The target was a phage tail assembly protein from Rhodobacterales, or possibly one domain of it, with the sequence: MTRLIQPIHRGETVIAEVAVRKPDTGAMRGLKLTDVLQMDVNSMVRLLPRVTEPALMPSEVEALELPDLLALSSEVVGFFMTAEQIRQERATLQ

The starting design was a minibinder of 65 residues: NEEEVEEFTEEEAEKLARRFSGLEKEAYKEHGEKVKKIIYDFYKKIIGKKNADKMIKAFEKIIAQ

Computed backbone of the complex, before any changes:
Amino acid sequence: MTRLIQPIHRGETVIAEVAVRKPDTGAMRGLKLTDVLQMDVNSMVRLLPRVTEPALMPSEVEALELPDLLALSSEVVGFFMTAEQIRQERATLQ
Amino acid sequence: NEEEVEEFTEEEAEKLARRFSGLEKEAYKEHGEKVKKIIYDFYKKIIGKKNADKMIKAFEKIIAQ
């Protein structure tokens, strides 16, 4: 559960907390993993509606404050980023 | 779990911090401490508190340039 700094308003409904689930292959359709790992905003606008509960609309993702978008995007990236991947990145440094 | 990420040097922390996304950079510029906490909490789970702290400090120096 991620608590939004700026809750989303759908008329009288207020969304203050959002869960992010691990994307499956269907959720990644039309997206590049490299773009997702870089938190590409256009990719997140397409991906987050497919993996949030309650499911966010693309327009709601576009309207998020940057810290809220970052928090949700970080939850997504966390499903793919591991200590092993960080060690591999470290091995490429000079 | 049982494999640890070894402690970064300052140079390694700087190089990794330079790979932060545009979203991380722009969000930090606008919202500072709130964004720093989000980034720290995310990375400490993966690379540990010491390395996350080093990387955040390097990131702040890069942004201040």
């Amino acid at each position: 559960m991620t608590r939004l700094i700026q809750p989303i308003h759908r008329g009288e409904t207020v969304i203050a907390e959002v869960a992010v689930r691990k994307p499956d292959t269907g959720a990644m359709r039309g997206l590049k993993l490299t773009d997702v790992l870089q938190m590409d905003v256009n990719s997140m606008v397409r991906l987050l509606p497919r993996v949030t509960e309650p499911a966010l609309m693309p327009s709601e993702v576009e309207a998020l404050e940057l810290p809220d978008l970052l928090a949700l995007s970080s939850e997504v990236v966390g499903f793919f980023m591991t200590a092993e991947q960080i060690r591999q990145e470290r091995a490429t440094l000079q | 779990n049982e494999e640890e990420v070894e402690e970064f040097t300052e140079e390694e922390a700087e190089k990794l911090a330079r790979r932060f996304s545009g979203l991380e950079k722009e969000a930090y510029k606008e919202h500072g401490e709130k964004v720093k906490k989000i980034i720290y909490d995310f990375y400490k789970k993966i690379i540990g508190k010491k390395n996350a702290d080093k990387m955040i400090k390097a990131f702040e120096k890069i942004i201040a340039q």

The site was largely helical. It comprised the target's Leu37, Gln38 and Met39, a mostly nonpolar stretch from Leu66 to Met81, and a more charged stretch containing Ile86, Arg87, Glu89, Arg90 and Leu93. The binder met it with an acidic N-terminal loop and two helices. Every structure and outcome described here was computed, and none was measured. Each round was compared with the incumbent, the best design up to that point, which at first was the starting design.

Round 1 introduced E4Q and left predicted affinity about the same. In the binder's loop, Glu4 had formed a backbone hydrogen bond with the target's Arg87, whereas Gln4 made no lasting contact. The binder's Glu6, Phe8 and Glu12 engaged Arg87 instead, while other loop bonds to Arg87 and Arg90 disappeared. The loop seemed able to trade one set of contacts for another, and the change was not kept.

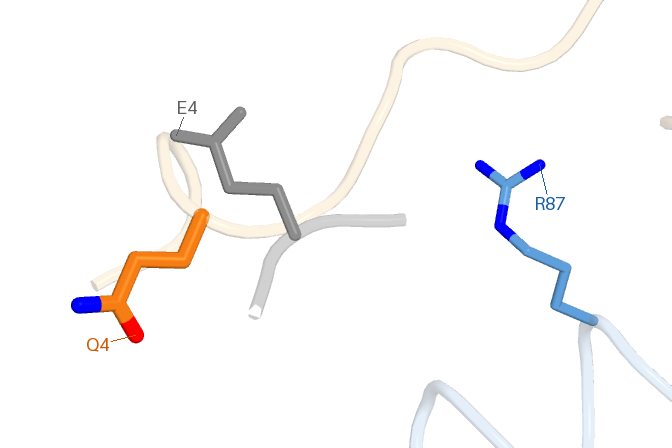
E4Q beside the target's Arg87, with the old side chain in gray, the new one in orange and target residues in blue. Each close-up shows one of several predicted models, with close polar atoms joined by dashes; the text goes by what most predictions agree on, which may be fewer bonds.

In round 2, F42R+Y43F produced a large predicted loss. Phe42, in the binder's second helix, had rested against the target's Ser74, Val77, Gly78 and Met81, while its neighbour Tyr43 only grazed Met81. The variant could not be placed on the target with confidence and was discarded. Burying a charged arginine on this mostly nonpolar surface was the likelier cause, although the two changes were not tested separately.

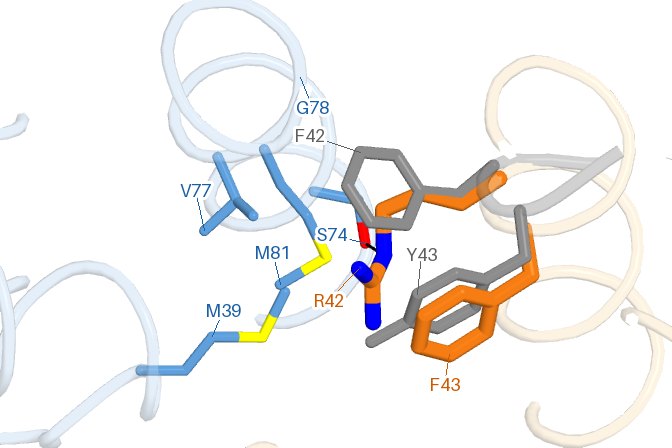
F42R+Y43F with the target's Met39, Ser74, Val77, Gly78 and Met81.

A27M, in round 3, ranked far worse. Ala27 of the first helix had sat against the target's Leu66, and with methionine there no reliable binding arrangement emerged. An alanine lets two helices approach closely, so the longer side chain probably lacked room. The incumbent stood.

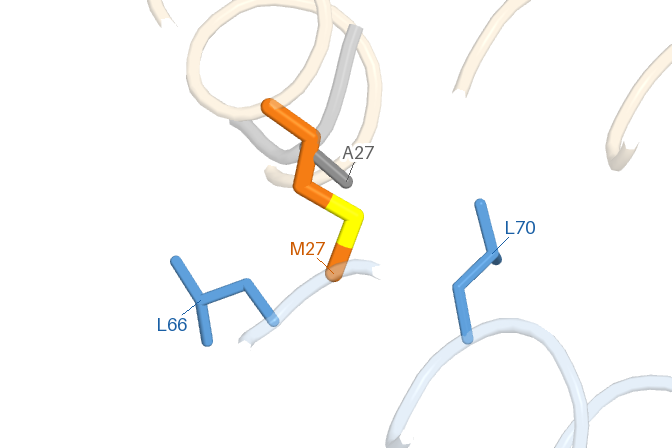
A27M with the target's Leu66 and Leu70.

Predicted affinity increased in round 4 with L16F. In the first helix, Leu16 had reached only the target's Leu93, but Phe16 lay against Ile86, Glu89, Arg90 and Leu93. The binder's Phe8 also gained contact with Ile86, although Glu3 lost its salt bridge to Arg87. The ring plausibly filled space that leucine had left open, using the nonpolar stems of the charged target residues as packing surface. This design became the incumbent.

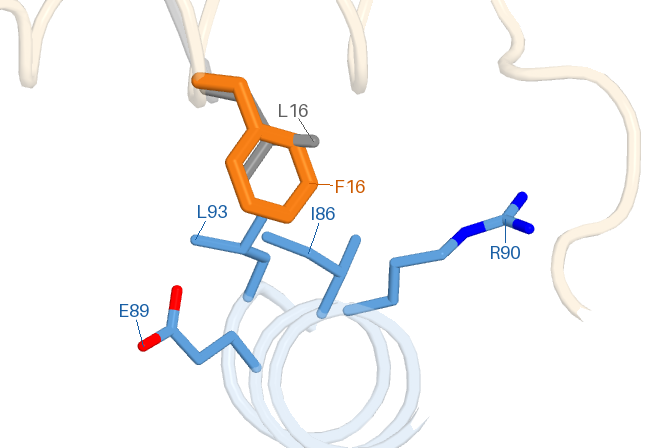
L16F with the target's Ile86, Glu89, Arg90 and Leu93.

Round 5 applied A27M to the new incumbent, and the result was again a large predicted loss. The alanine's contact with the target's Leu66 once more gave way to a complex that could not be modelled confidently. The repetition supported a local shortage of space, and alanine stayed.

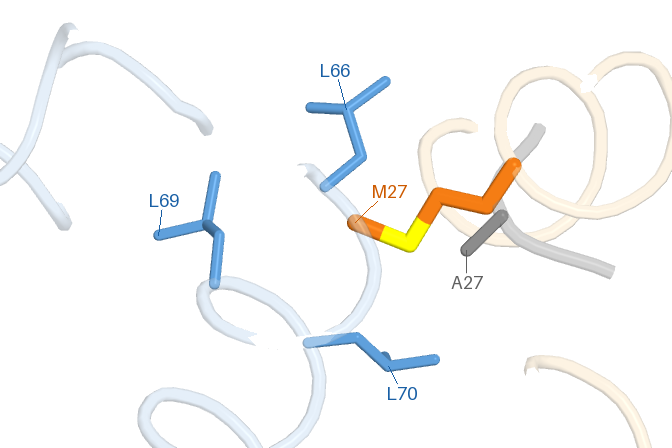
A27M with the target's Leu66, Leu69 and Leu70.

R19Y ranked about level with the incumbent in round 6. Arg19, in the first helix, had formed a salt bridge with the target's Glu89. Tyr19 hydrogen-bonded to that glutamate and also packed against Leu37, Gln38 and Leu93. The salt bridge thus appeared replaceable, with the new packing perhaps offsetting it, but the change was not adopted.

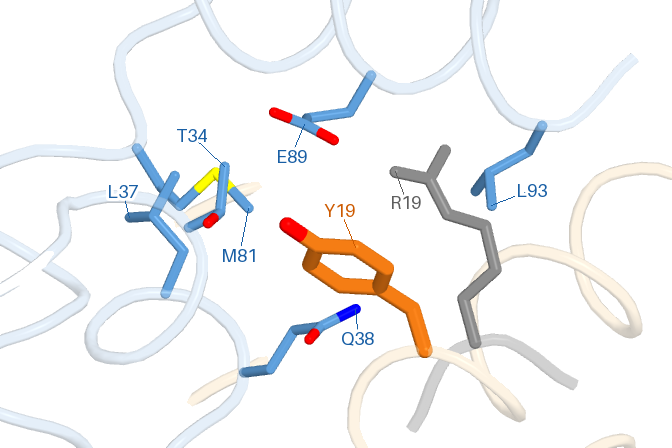
R19Y with the target's Thr34, Leu37, Gln38, Met81, Glu89 and Leu93.

Round 7 tested I47V, which brought a predicted gain. Both side chains, in the second helix, touched the target's Ile86, so the direct contact did not explain the result. Elsewhere, the binder's Phe20 reached Met81 as Phe42 left it, Arg19 bonded to the backbone of Leu37, and Glu12 packed against Arg90. Removing one methyl group may have let the helices settle differently. Val47 was carried forward with Phe16.

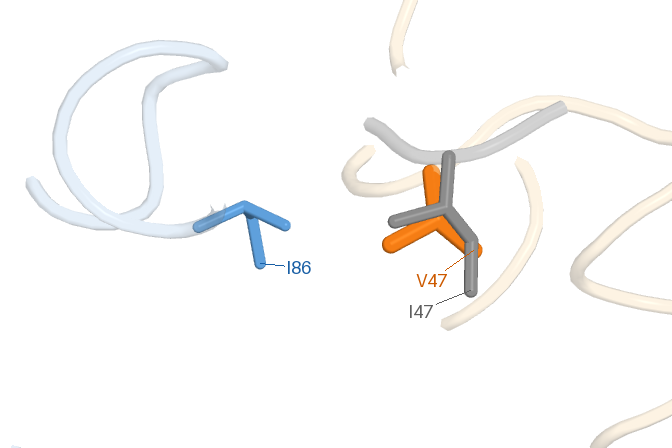
I47V with the target's Ile86.

With E2D in round 8, predicted affinity was essentially unchanged. Neither acid held a persistent contact from this position near the start of the loop, so shortening the side chain probably mattered little. The incumbent was retained.

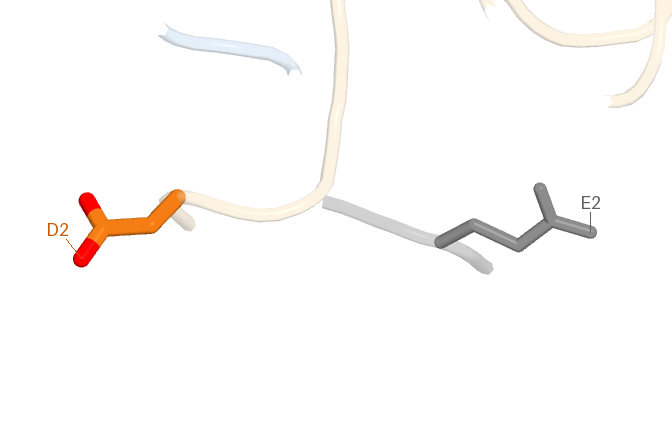
E2D, with the old binder laid onto the new pose and no target residue close enough to be drawn.

Predicted affinity decreased sharply with E24D in round 9. Glu24 of the first helix had by then come to lie against the target's Leu70, whereas Asp24 had no stable partner. The binder's Phe20 picked up Met39 and Leu70, but Glu12 lost its packing against Arg90, Lys15 its bond to Gln94, and Phe16 its contact with Leu93. The extra methylene of glutamate may have supplied necessary packing, and aspartate is also less suited to a helix. The change was rejected.

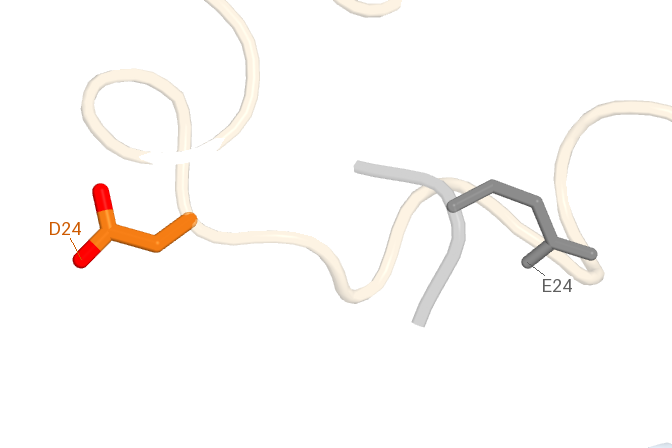
E24D, with the old binder laid onto the new pose and no target residue near enough to be shown.

Round 10 combined F16W+E24Q, with no appreciable predicted gain or loss. The binder's Trp16 kept the target's Ile86 and Glu89 and reached Met81, but gave up Arg90 and Leu93. Gln24 packed against Leu70 as the glutamate had. The larger ring seemed to shift the contact patch without improving it, although the paired changes could have masked each other. Neither was kept.

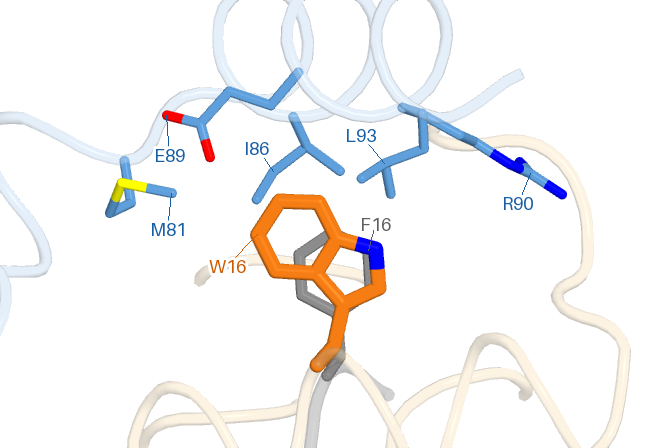
F16W with the target's Met81, Ile86, Glu89, Arg90 and Leu93.

In round 11, I46V ranked worse. Ile46 of the second helix had packed against the target's Met81, and Val46 touched both Met81 and Ile86, while the binder's Lys15 lost its hydrogen bond to the backbone of Gln94. These contacts did not clearly account for the loss, though the smaller side chain may have filled its space less well. Isoleucine remained.

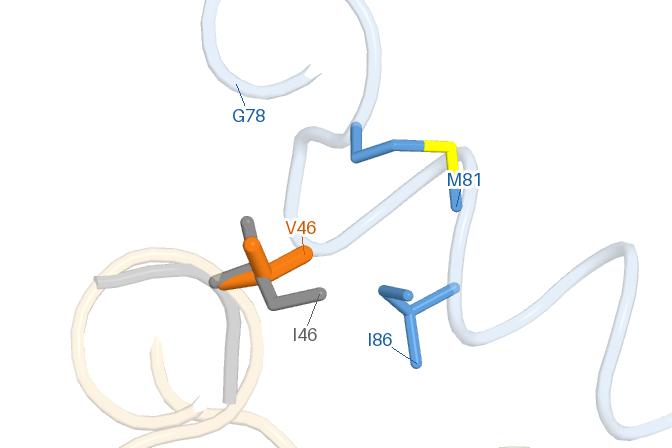
I46V with the target's Gly78, Met81 and Ile86.

R19M+S21A increased predicted affinity in round 12. The binder's Arg19 had bonded to the target's Glu89 and the backbone of Leu37, whereas Met19 packed against Leu37, Gln38 and Glu89. Nearby, Phe20 moved from Met81 to Leu37 and Met39, and Phe16 picked up Met81. Position 21 had no consistent contact as either serine or alanine in this comparison. Methionine may have knitted together a nonpolar patch, and alanine may have stabilised the first helix, but neither could be credited alone. Both entered the incumbent.

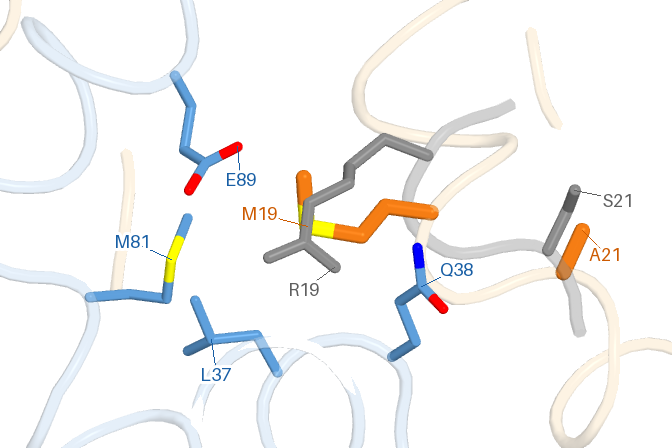
R19M+S21A with the target's Leu37, Gln38, Met81 and Glu89.

Round 13, H31Q, made little difference to the ranking. At the far end of the first helix, His31 had lain against the target's Pro67, and Gln31 preserved that contact while adding Ile5. The binder's Ala27 and Glu30 also reached Pro67, but Met19 and Phe20 lost Leu37. An imidazole ring appeared unnecessary here, and the incumbent was unchanged.

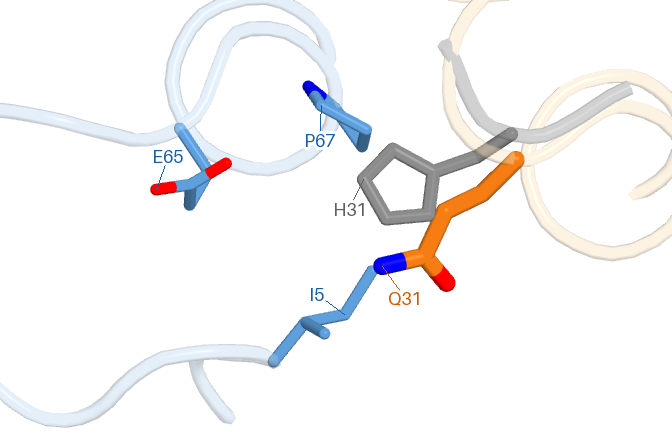
H31Q with the target's Ile5, Glu65 and Pro67.

A predicted loss followed A27S in round 14. The binder's Ala27 had packed against the target's Leu66 and Leu70. Ser27 kept Leu66 and hydrogen-bonded to its backbone, but no longer touched Leu70. The new bond apparently did not repay the cost of placing a hydroxyl between leucines. Together with the methionine results, this suggested a position that needed to be both small and nonpolar, and alanine was retained.

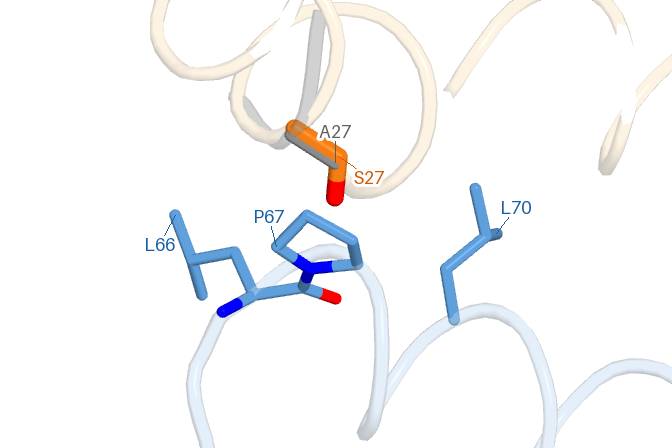
A27S with the target's Leu66, Pro67 and Leu70.

E6D, in round 15, left predicted affinity roughly where it was. Glu6 of the loop had held the target's Arg90 through both a backbone hydrogen bond and a salt bridge, and Asp6 kept only the former. That exposed salt bridge probably contributed little. The change was not carried forward.

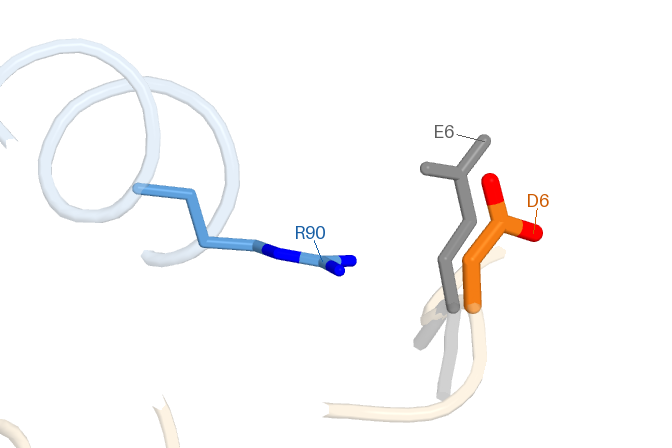
E6D with the target's Arg90.

In round 16, N1S+K15A ranked about the same as the incumbent. The binder's first residue had no regular contact in either form, and Ala15 touched the target's Leu93 as Lys15 had. The part of the lysine nearest the helix may have been sufficient for this packing. Neither change was adopted.

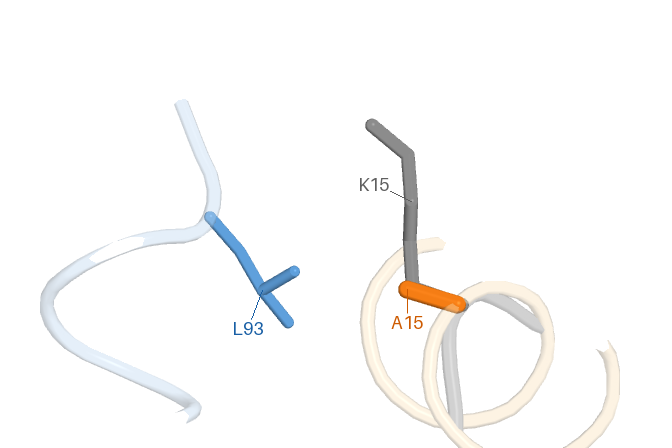
K15A with the target's Leu93.

Round 17 introduced L23F, and predicted affinity decreased greatly. Leu23, in the first helix, had nestled against the target's Met39, Leu69 and Leu70. Phe23 kept all three and added Leu66, but the binder's Ala27 lost Leu70 and Glu30 lost Leu66. The rigid ring may have been too bulky for the pocket, prising the next turns of the helix away from the target. Leucine was kept.

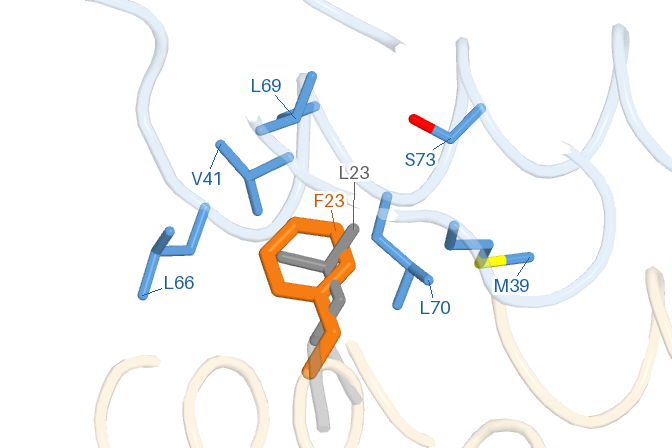
L23F with the target's Met39, Val41, Leu66, Leu69, Leu70 and Ser73.

E24Q on its own, in round 18, was neutral for predicted affinity. The binder's Gln24 lay against the target's Leu70 just as Glu24 had. Since removing the charge was tolerated and shortening to aspartate was not, length or helix preference seemed more important than charge at this position. The incumbent stood.

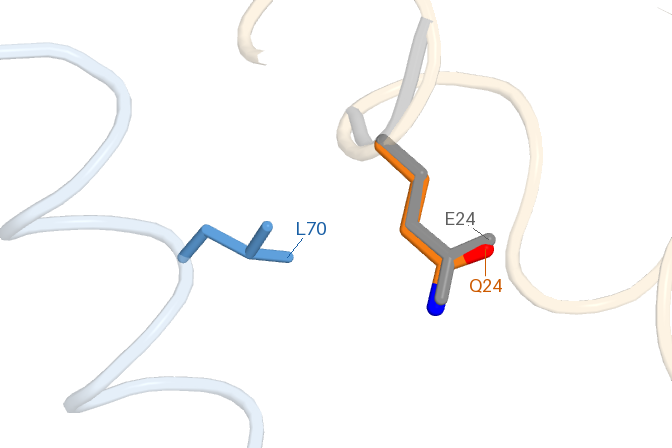
E24Q with the target's Leu70.

Round 19 tested E3D, and the ranking hardly moved. Glu3 of the loop had formed a salt bridge with the target's Arg87, while Asp3 made no enduring contact. As at position 6, a salt bridge from the loop appeared dispensable, and the change was not kept.

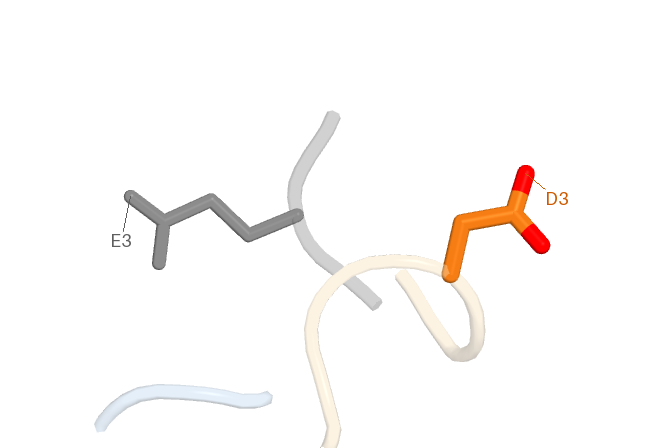
E3D, with the old binder laid onto the new pose and no target residue within drawing range.

The best design overall was the incumbent from round 12, carrying L16F+R19M+S21A+I47V. It ranked far better than the starting design, and its interface was predicted with confidence.

Its sequence was: NEEEVEEFTEEEAEKFARMFAGLEKEAYKEHGEKVKKIIYDFYKKIVGKKNADKMIKAFEKIIAQ

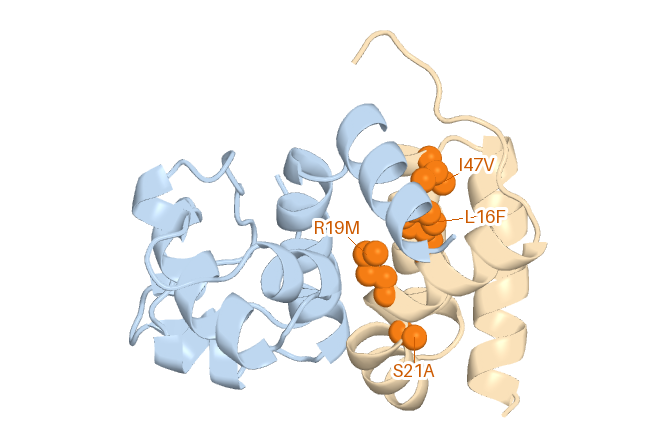
The whole final complex, with the target in pale blue, the binder in pale orange and the side chains that differ from the start as orange spheres.

Taken together, the predictions favored close nonpolar packing along both binder helices. In the first helix, they favored phenylalanine at 16 against the target's Met81, Ile86, Glu89, Arg90 and Leu93, and methionine at 19, accompanied by alanine at 21, beside Phe20 on the surface around Leu37. The target's Leu66, Leu69 and Leu70 were best met by leucine at 23, a glutamate or glutamine at 24 and alanine at 27. In the second helix, Val35, Ile38 and Ile39 covered the target's Pro67, Leu70 and Ala71, though these binder positions were never varied. The preferred residues further along were phenylalanine at 42 against Met39, Ser74 and Val77, isoleucine at 46 against Met81, and valine at 47.

The predictions disfavored added bulk at binder positions 23 and 27, a hydroxyl at 27, shorter side chains at 24 and 46, and probably a charge at 42. The acidic loop paired with the target's Arg87 and Arg90 but tolerated every conservative change tried. Across the series, how well a side chain fitted the nonpolar surface appeared to matter more than how many residues it touched or whether it formed a salt bridge.